Redesigning a minibinder against a BLUF domain protein from Chthoniobacter flavus

A glutamine in a surface loop is the landmark of this site on the BLUF domain protein from Chthoniobacter flavus. Hydrophobic side chains follow it along the loop, with arginines and a glutamate nearby, and the starting 67-residue minibinder approaches it from both sides. All structures and effects here come from computer modelling, and none has been checked by experiment.

Target sequence: MARNEANIGTMVTTKGSTVLHSVLYVSTAQVLFTAPRMEELLTKSRASNARQQITGLLLYRDGAFMQFLEGPEGAVERLFRKIKADERHFAIVTISEGAIPQRRFPDSPMGFHNLRDHAVRALPGFAEFAETSLSMSEFCDEPGRAMQLLGVFERGR

Starting binder: METEYEKALKEAKEITKEMQKKLEEMIKNGMSKEEAKKEILKYLDKNPYIPPLSKVNRIDAFLKKFD

Predicted complex (target, then binder):
């Protein structure tokens, strides 16, 4: 049983509780993001997400994105509509979407990892993703593998 | 005056639109997806700002429409 409620899912899921929503998607950048342009994107996203009570993770490799967003349903839906309209990327494919019992990345409005970074390569659990292209063909039919990749970057769990 | 990034973005979007038209014509004219993809990769190489993984994903995302 969860420590604060009848069980882990109960406080979040249903009856008058705040319902968290999540979206996990992959997409393709129109052009390569340089480190300075990525930092600019992250600065703006983190400020906006903090105001909207959105947390999440952005992964990047060689022009491919994978992003997980979580927060209040309306806020996540509005943000995802803006993301789908953002001309800096295309081929946006939703891997998973729906209500979640608790946040996976509660400590950050937008965590970020470039999967080319050698520090990422040393992370426990990352070795099996060393050659990932963050592509729709890799994850579209295997959402559990996408969730496993996100798990590499969760708080020590 | 456009930044270098804004110019690259505009050009990449235009190349992608042209790619989609060419792919559609090739498939409707009976070319296999594999051969059409090969020809279009040559076309996408015109833009130096399109990353290699993005070239493949652009083609594959559009080809899904013909499943």
């Amino acid at each position: 049983m969860a420590r604060n409620e009848a069980n882990i899912g109960t406080m979040v899921t249903t009856k008058g509780s705040t319902v968290l929503h999540s979206v996990l998607y992959v997409s393709t950048a129109q052009v390569l993001f340089t480190a300075p342009r990525m930092e600019e994107l992250l600065t703006k996203s983190r400020a906006s997400n903090a105001r909207q009570q959105i947390t999440g993770l952005l992964l990047y490799r060689d022009g491919a994105f994978m992003q997980f967003l979580e927060g209040p349903e309306g806020a996540v839906e509005r943000l995802f509509r803006k993301i789908k309209a953002d001309e800096r990327h295309f081929a946006i494919v939703t891997i998973s979407e729906g209500a979640i019992p608790q946040r996976r990345f509660p400590d950050s409005p937008m965590g970020f990892h470039n999967l080319r970074d050698h520090a990422v390569r040393a992370l426990p659990g990352f070795a099996e993703f060393a050659e990932t292209s963050l592509s729709m063909s890799e994850f579209c039919d295997e959402p559990g593998r996408a969730m496993q990749l996100l798990g590499v970057f969760e708080r020590g769990r | 005056m456009e930044t270098e990034y804004e110019k690259a973005l505009k050009e990449a979007k235009e190349i992608t639109k042209e790619m989609q038209k060419k792919l559609e014509e090739m498939i409707k004219n009976g070319m296999s997806k594999e051969e059409a993809k090969k020809e279009i990769l040559k076309y996408l190489d015109k833009n130096p700002y399109i990353p290699p993984l993005s070239k493949v994903n652009r083609i594959d995302a559009f080809l899904k429409k013909f499943d």

That glutamine is the target's Q30. From the binder's first helix, L9, A12 and K13 rest against it, K13 also forms a salt bridge with target E87, and Y5 lies on target V31 and R37. Binder P51, in a loop, meets target L32. From the third helix, R58 hydrogen bonds to Q30 and N57 to target T28. Each mutant is built on and compared with the baseline, meaning the best design so far. Edits always refer to binder residues.

The first mutant combines Y5->W and S54->G, and predicted affinity hardly moves. The larger indole keeps the tyrosine's contacts with target V31 and R37, reaches F33 and R88, and hydrogen bonds to the L32 backbone. Glycine removes a side chain that only grazed the target. The added contacts bring no net gain, so the start remains the baseline.

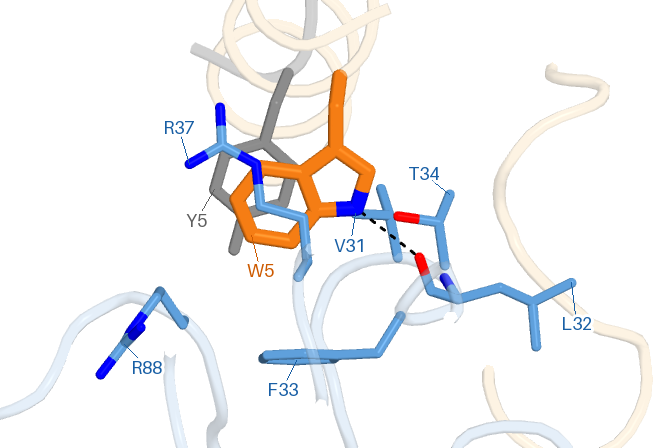
Y5->W beside target V31, L32, F33, R37 and R88, with the old side chain in gray, the new one in orange and target residues in blue. Throughout, dashed lines are the polar contacts of just the one model drawn; the text goes by what most predictions agree on, which may be fewer bonds.

With A12->Q and A61->L, predicted affinity falls. The alanines sat against target Q30 and A91, respectively. Larger side chains may crowd this particular pose, but the mutant cannot be placed reliably, so that is a guess.

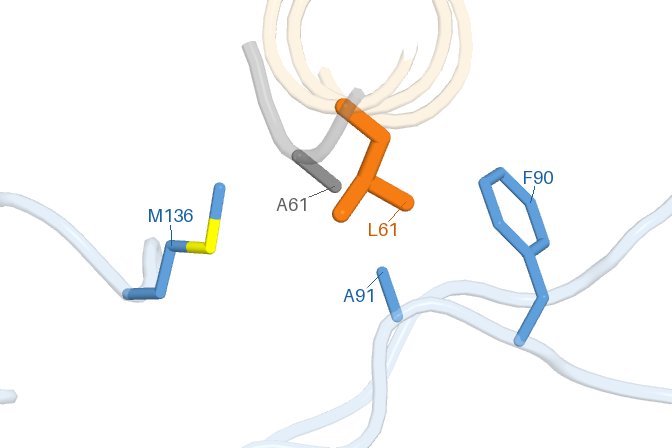
A61->L near target F90, A91 and M136.

I50->E with L53->V leaves the calculation about where it was. Binder I50 only brushed target Q30, and the glutamate finds no lasting partner. The shorter valine keeps target S133 but lets go of D62, a contact that seems dispensable.

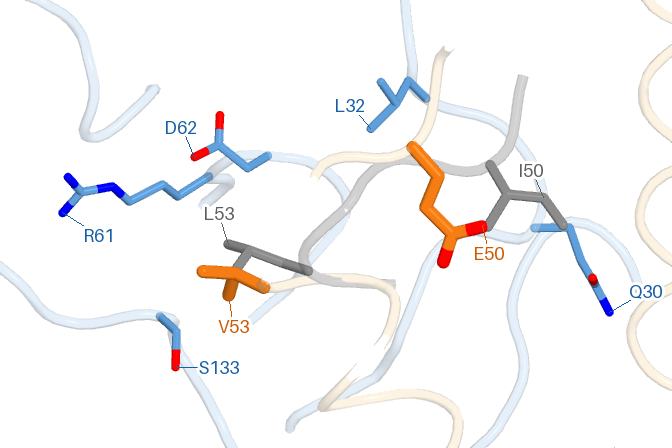
L53->V and I50->E with target Q30, L32, R61, D62 and S133.

A12->H plus K13->E is disfavored by the calculation, and no dependable binding mode emerges. Both original residues touched target Q30. Glutamate would also put a negative charge where lysine paired with target E87. Repulsion is a plausible cause, though the histidine could contribute too.

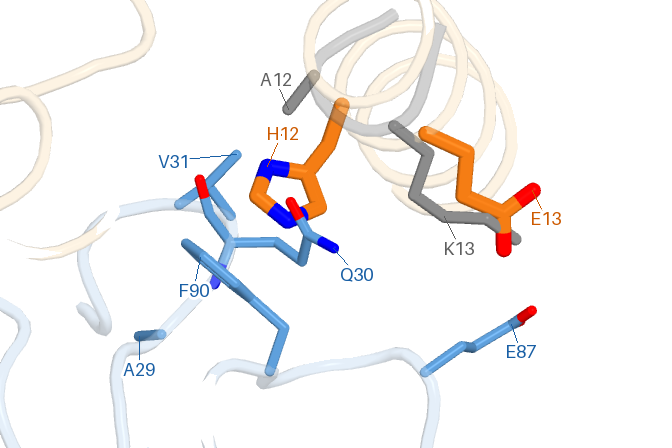
A12->H and K13->E laid onto the earlier design's pose, near target Q30, V31 and E87.

Next come N47->Y, S54->G and R58->K, and predicted affinity rises sharply. Binder K58 keeps a hydrogen bond to target Q30 and the packing on F90, but lacks the arginine's bond to the Q30 backbone. Position 47 has no stable contact before or after, and G54 remains marginal. The binder as a whole shifts: P51 gains target A29 and G63, and L53 gains S135, while A12 and K13 ease off Q30 and A61 leaves A91. Better seating may explain the gain, but no single edit can claim it. All three go into the new baseline.

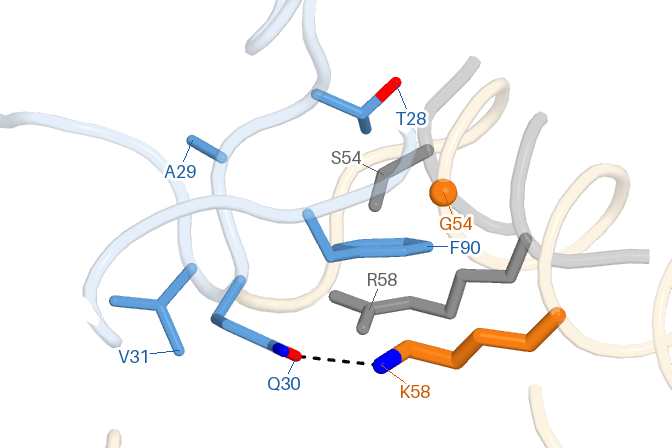
R58->K and S54->G with target T28, A29, Q30, V31 and F90.

L9->I and N57->M together make little predicted difference. Isoleucine holds target Q30 and R88 as leucine did, and adds V31. Methionine gives up the hydrogen bond to target T28 and sits only loosely near F90, while binder P51 loses A29. Gains and losses may cancel, and neither edit is kept.

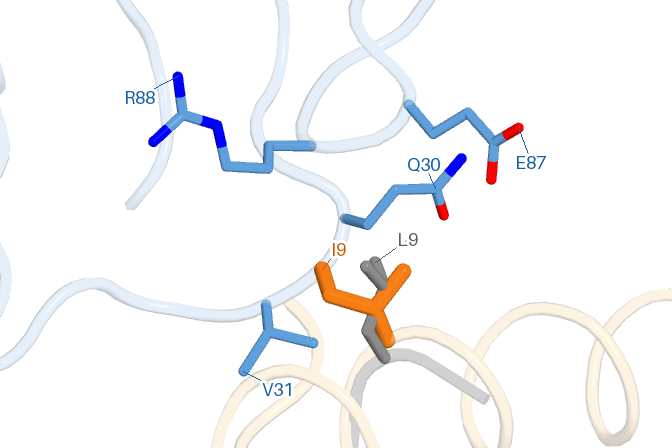
L9->I among target Q30, V31, E87 and R88.

For Y5->W, P51->I and L53->S, predicted affinity drops steeply, and the model finds no convincing placement. In the baseline, binder Y5 covers target V31, R37 and R88, L53 touches S135, and P51 nestles among A29, V31, L32 and G63. Proline also stiffens its own loop. Since tryptophan was tolerated earlier, suspicion falls on the other two edits, which are not separated here.

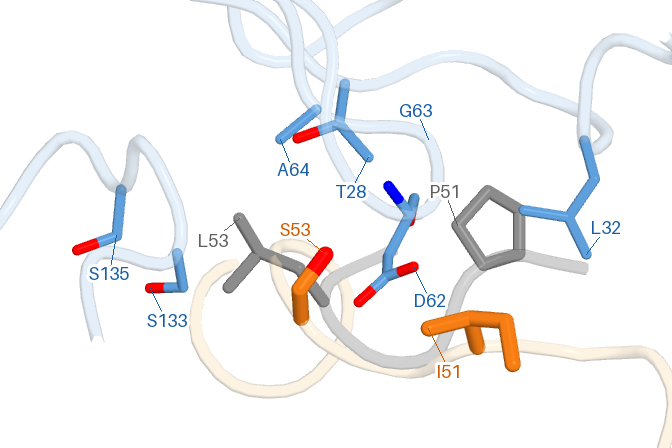
P51->I and L53->S laid onto the earlier design's pose, near target L32, D62, G63 and S135.

The calculation strongly disfavors Y5->F with Y49->V. Phenylalanine retains target V31 and R37 but loses R88. Binder Y49 lay against V31 and made a backbone-to-backbone hydrogen bond with target L32, whereas valine loses that bond and hardly reaches the surface. Binder L9, P51 and L53 shed contacts too, suggesting that the whole interface loosens.

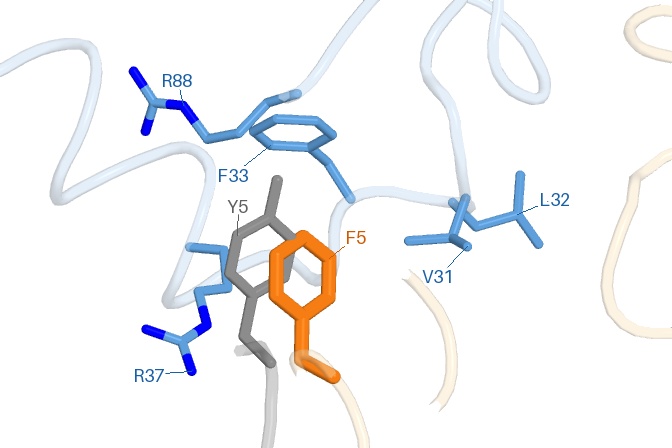
Y5->F with target V31, L32, F33, R37 and R88.

Y5->M, A8->G and L53->Y bring a large fall in predicted affinity. Methionine reaches target F33, R37 and R88 but leaves V31, and Y53 moves from target S135 to S133. Binder E4 gains a hydrogen bond with R37, yet K13 loses its packing on E87 and N57 its bond to T28. Glycine at position 8 remains a faint contact and may weaken the helix.

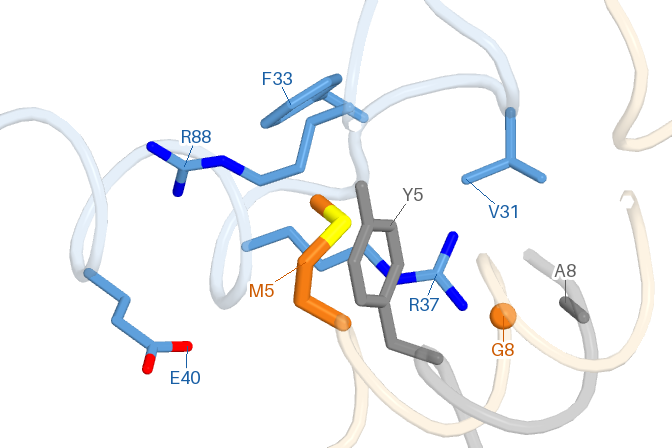
Y5->M and A8->G near target V31, F33, R37, E40 and R88.

When Y5->Q is paired with K58->R, predicted affinity falls a long way. Glutamine hydrogen bonds to target T34 and still touches R37, but no longer covers V31 or R88. Arginine regains its bond to the target Q30 backbone. The new hydrogen bonds apparently cannot replace the ring's packing, although the return to arginine may carry its own cost.

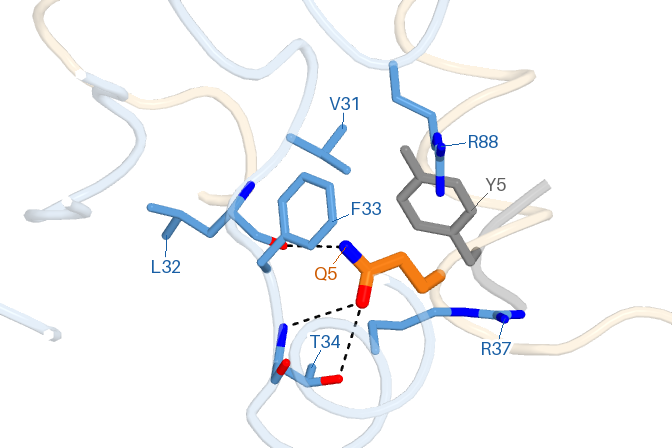
Y5->Q with target V31, T34, R37 and R88.

Y49->W, I50->R and K58->E are heavily disfavored by the calculation, with no trustworthy pose to inspect. The edits replace the tyrosine on target V31, a marginal contact with Q30, and the lysine bonded to Q30. Extra bulk in the loop or reversed charge at position 58 could each be responsible.

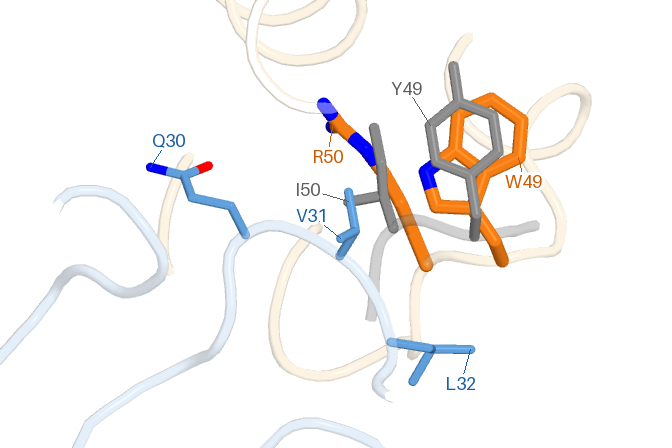
Y49->W and I50->R laid onto the earlier design's pose, beside target Q30, V31 and L32.

With Y5->W and A12->Q, predicted affinity rises. Tryptophan keeps target V31, R37 and R88, adds F33 and hydrogen bonds to the L32 backbone, as its ring NH allows. Glutamine spans a gap that alanine left, settling against target Q30 and V31, while binder K13 stops packing on E87. Both edits appeared earlier without a gain, so the shifted pose or their pairing probably matters. This mutant becomes the baseline.

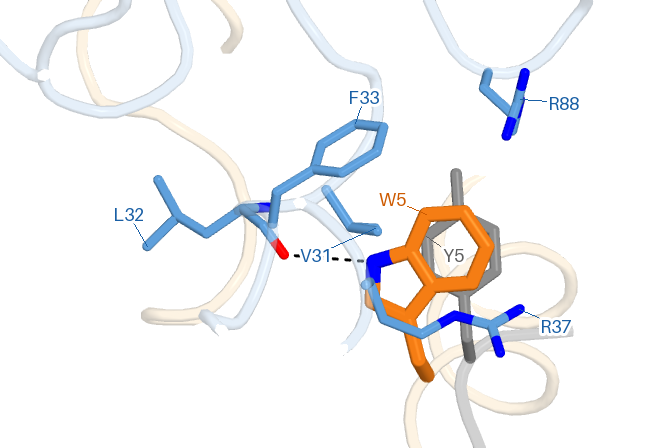
Y5->W against target V31, L32, F33, R37 and R88.

W5->R with Q12->A sends predicted affinity far down, and the binder's position becomes uncertain. Alanine takes away the reach to target Q30 and V31, but earlier baselines managed with it. The likelier problem is arginine, which replaces the indole with a positive charge between target R37 and R88.

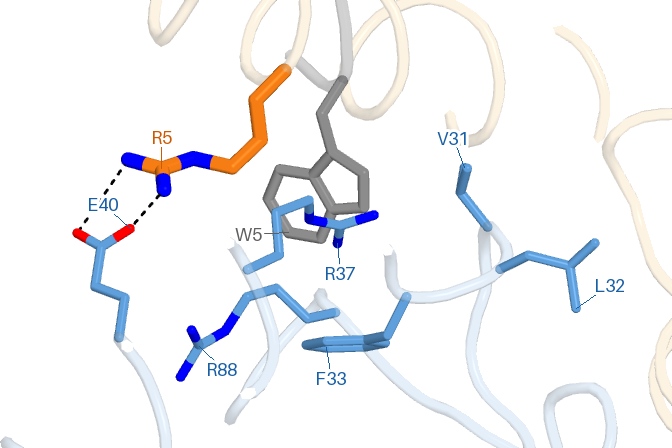
W5->R near target V31, F33, R37, E40 and R88.

Y49->L and I50->L are strongly disfavored by the calculation, again without a reliable complex. Binder I50 only skimmed target Q30, while Y49 supplied packing on V31 and the backbone bond to L32. That makes the lost tyrosine the more likely cause.

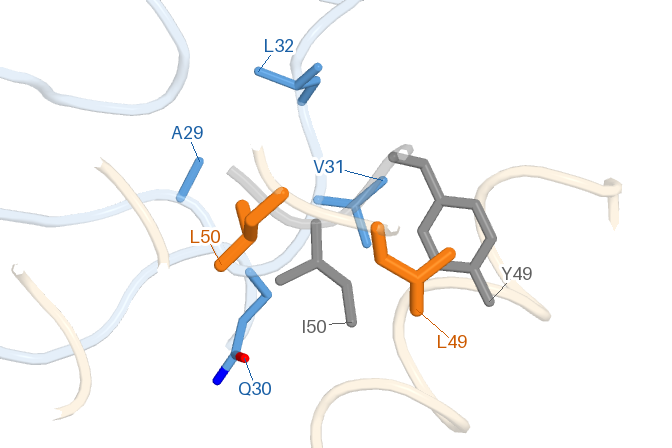
Y49->L and I50->L beside target A29, Q30, V31 and L32.

The combination of I15->V and A61->L is favored by the calculation. Position 15 makes no steady contact with either side chain. Binder A61 had been out of reach since the pose shifted, and leucine now extends to target F90 and A91, a good nonpolar match. That is the visible explanation, though valine could help within the binder's fold. Leucine was disfavored alongside A12->Q in the starting design, so context seems important. Both edits join the baseline.

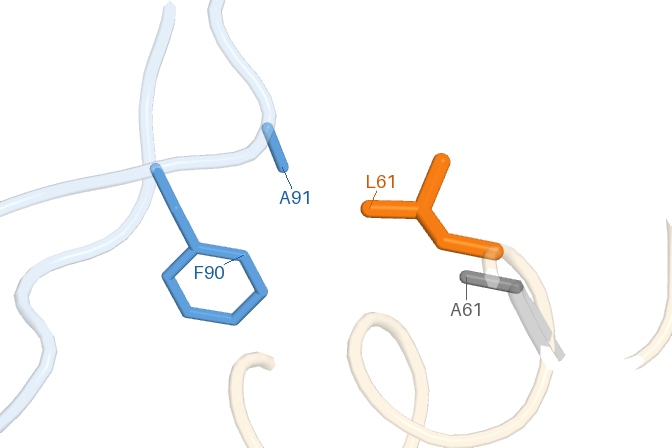
A61->L with target F90 and A91.

After I50->L and L53->A, predicted affinity is essentially unchanged. Binder L50 stays peripheral, A53 gives up target S135, and binder L9 picks up Q30. Neither edited position seems to carry much, and the tolerance of L50 points further toward Y49->L as the earlier problem. The baseline stays.

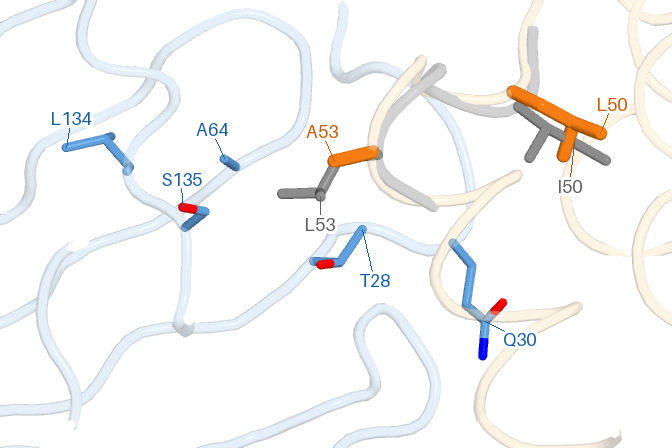
L53->A and I50->L near target T28, Q30, A64, L134 and S135.

Q12->H with Y49->L lowers predicted affinity greatly. Histidine hydrogen bonds to target Q30 but loses V31. Leucine preserves both the V31 packing and the backbone bond to target L32, while binder W5 loses R88 and E6 gains R37. These modest changes do not explain so large a drop, although it fits the other replacements of Y49.

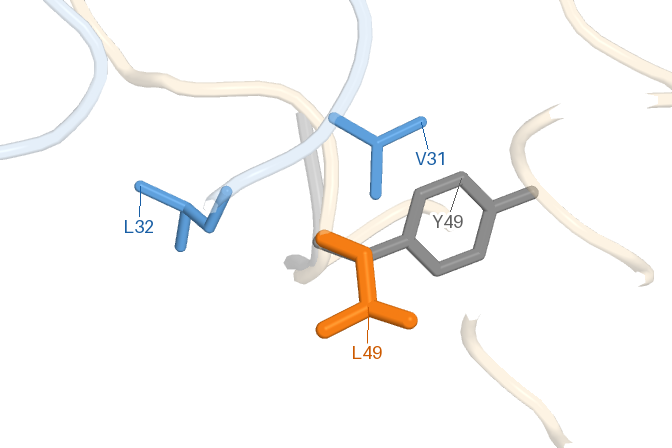
Y49->L with target V31 and L32.

W5->Q, Q12->A and M31->L are disfavored by the calculation. Glutamine at position 5 keeps only target R37, losing F33, R88 and the L32 backbone bond, and A12 retreats from Q30 and V31. Binder position 31 stays off the interface. Renewed packing of binder L9 on Q30 and K13 on E87 does not seem to compensate.

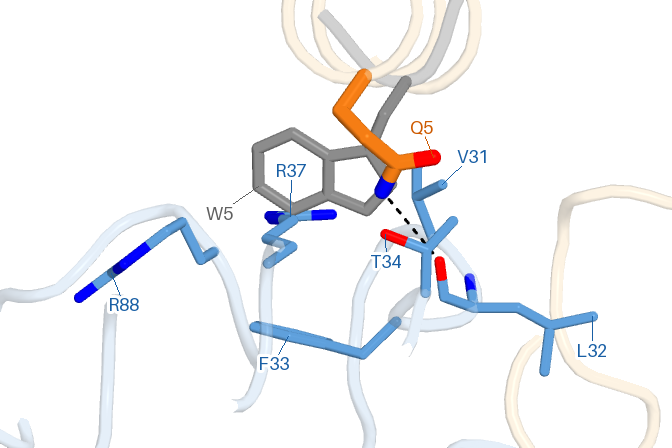
W5->Q near target L32, F33, T34, R37 and R88.

The best design is therefore the baseline carrying Y5->W, A12->Q, I15->V, N47->Y, S54->G, R58->K and A61->L. Its predicted affinity is far above that of the start, and its interface is modelled with confidence.

Final binder: METEWEKALKEQKEVTKEMQKKLEEMIKNGMSKEEAKKEILKYLDKYPYIPPLGKVNKIDLFLKKFD

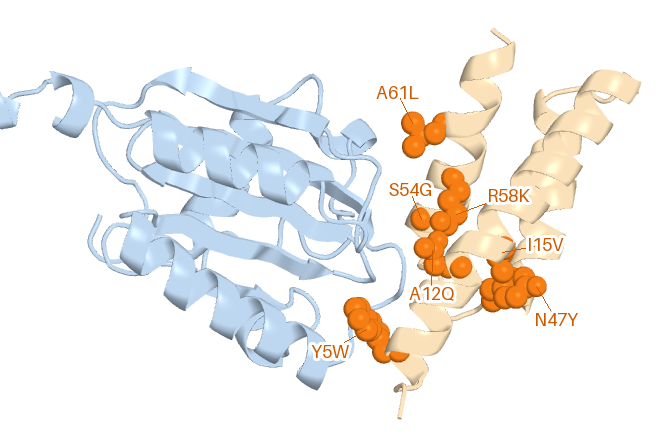
The final complex, with the target in pale blue, the binder in pale orange and side chains that differ from the start as orange spheres.

The predictions favor a binder that wraps the target's Q30, V31 and L32 loop and fills the patches on either side. Binder position 5 suits a large aromatic with a hydrogen bond donor, preferably tryptophan, to cover target F33, R37 and R88 and reach the L32 backbone. Binder Y49 and P51 hold the loop from one direction, and A8, an aliphatic residue at 9 and glutamine at 12 from another. Lysine at 13 pairs with target E87, lysine at 58 bonds to Q30, and leucine at 61 covers F90 and A91. Positions 50, 53 and 57 tolerate some substitutions, while V15, Y47 and G54 are retained without a clear interface role.

The calculations argue against non-aromatic residues at 5, replacing Y49 or P51, histidine at 12, and acids at 13 or 58. Each of these was tested only alongside other edits, so the recurring patterns at 5 and 49 are the firmest guide. Broad packing around the target loop generally fares better in the predictions than trading it for another hydrogen bond.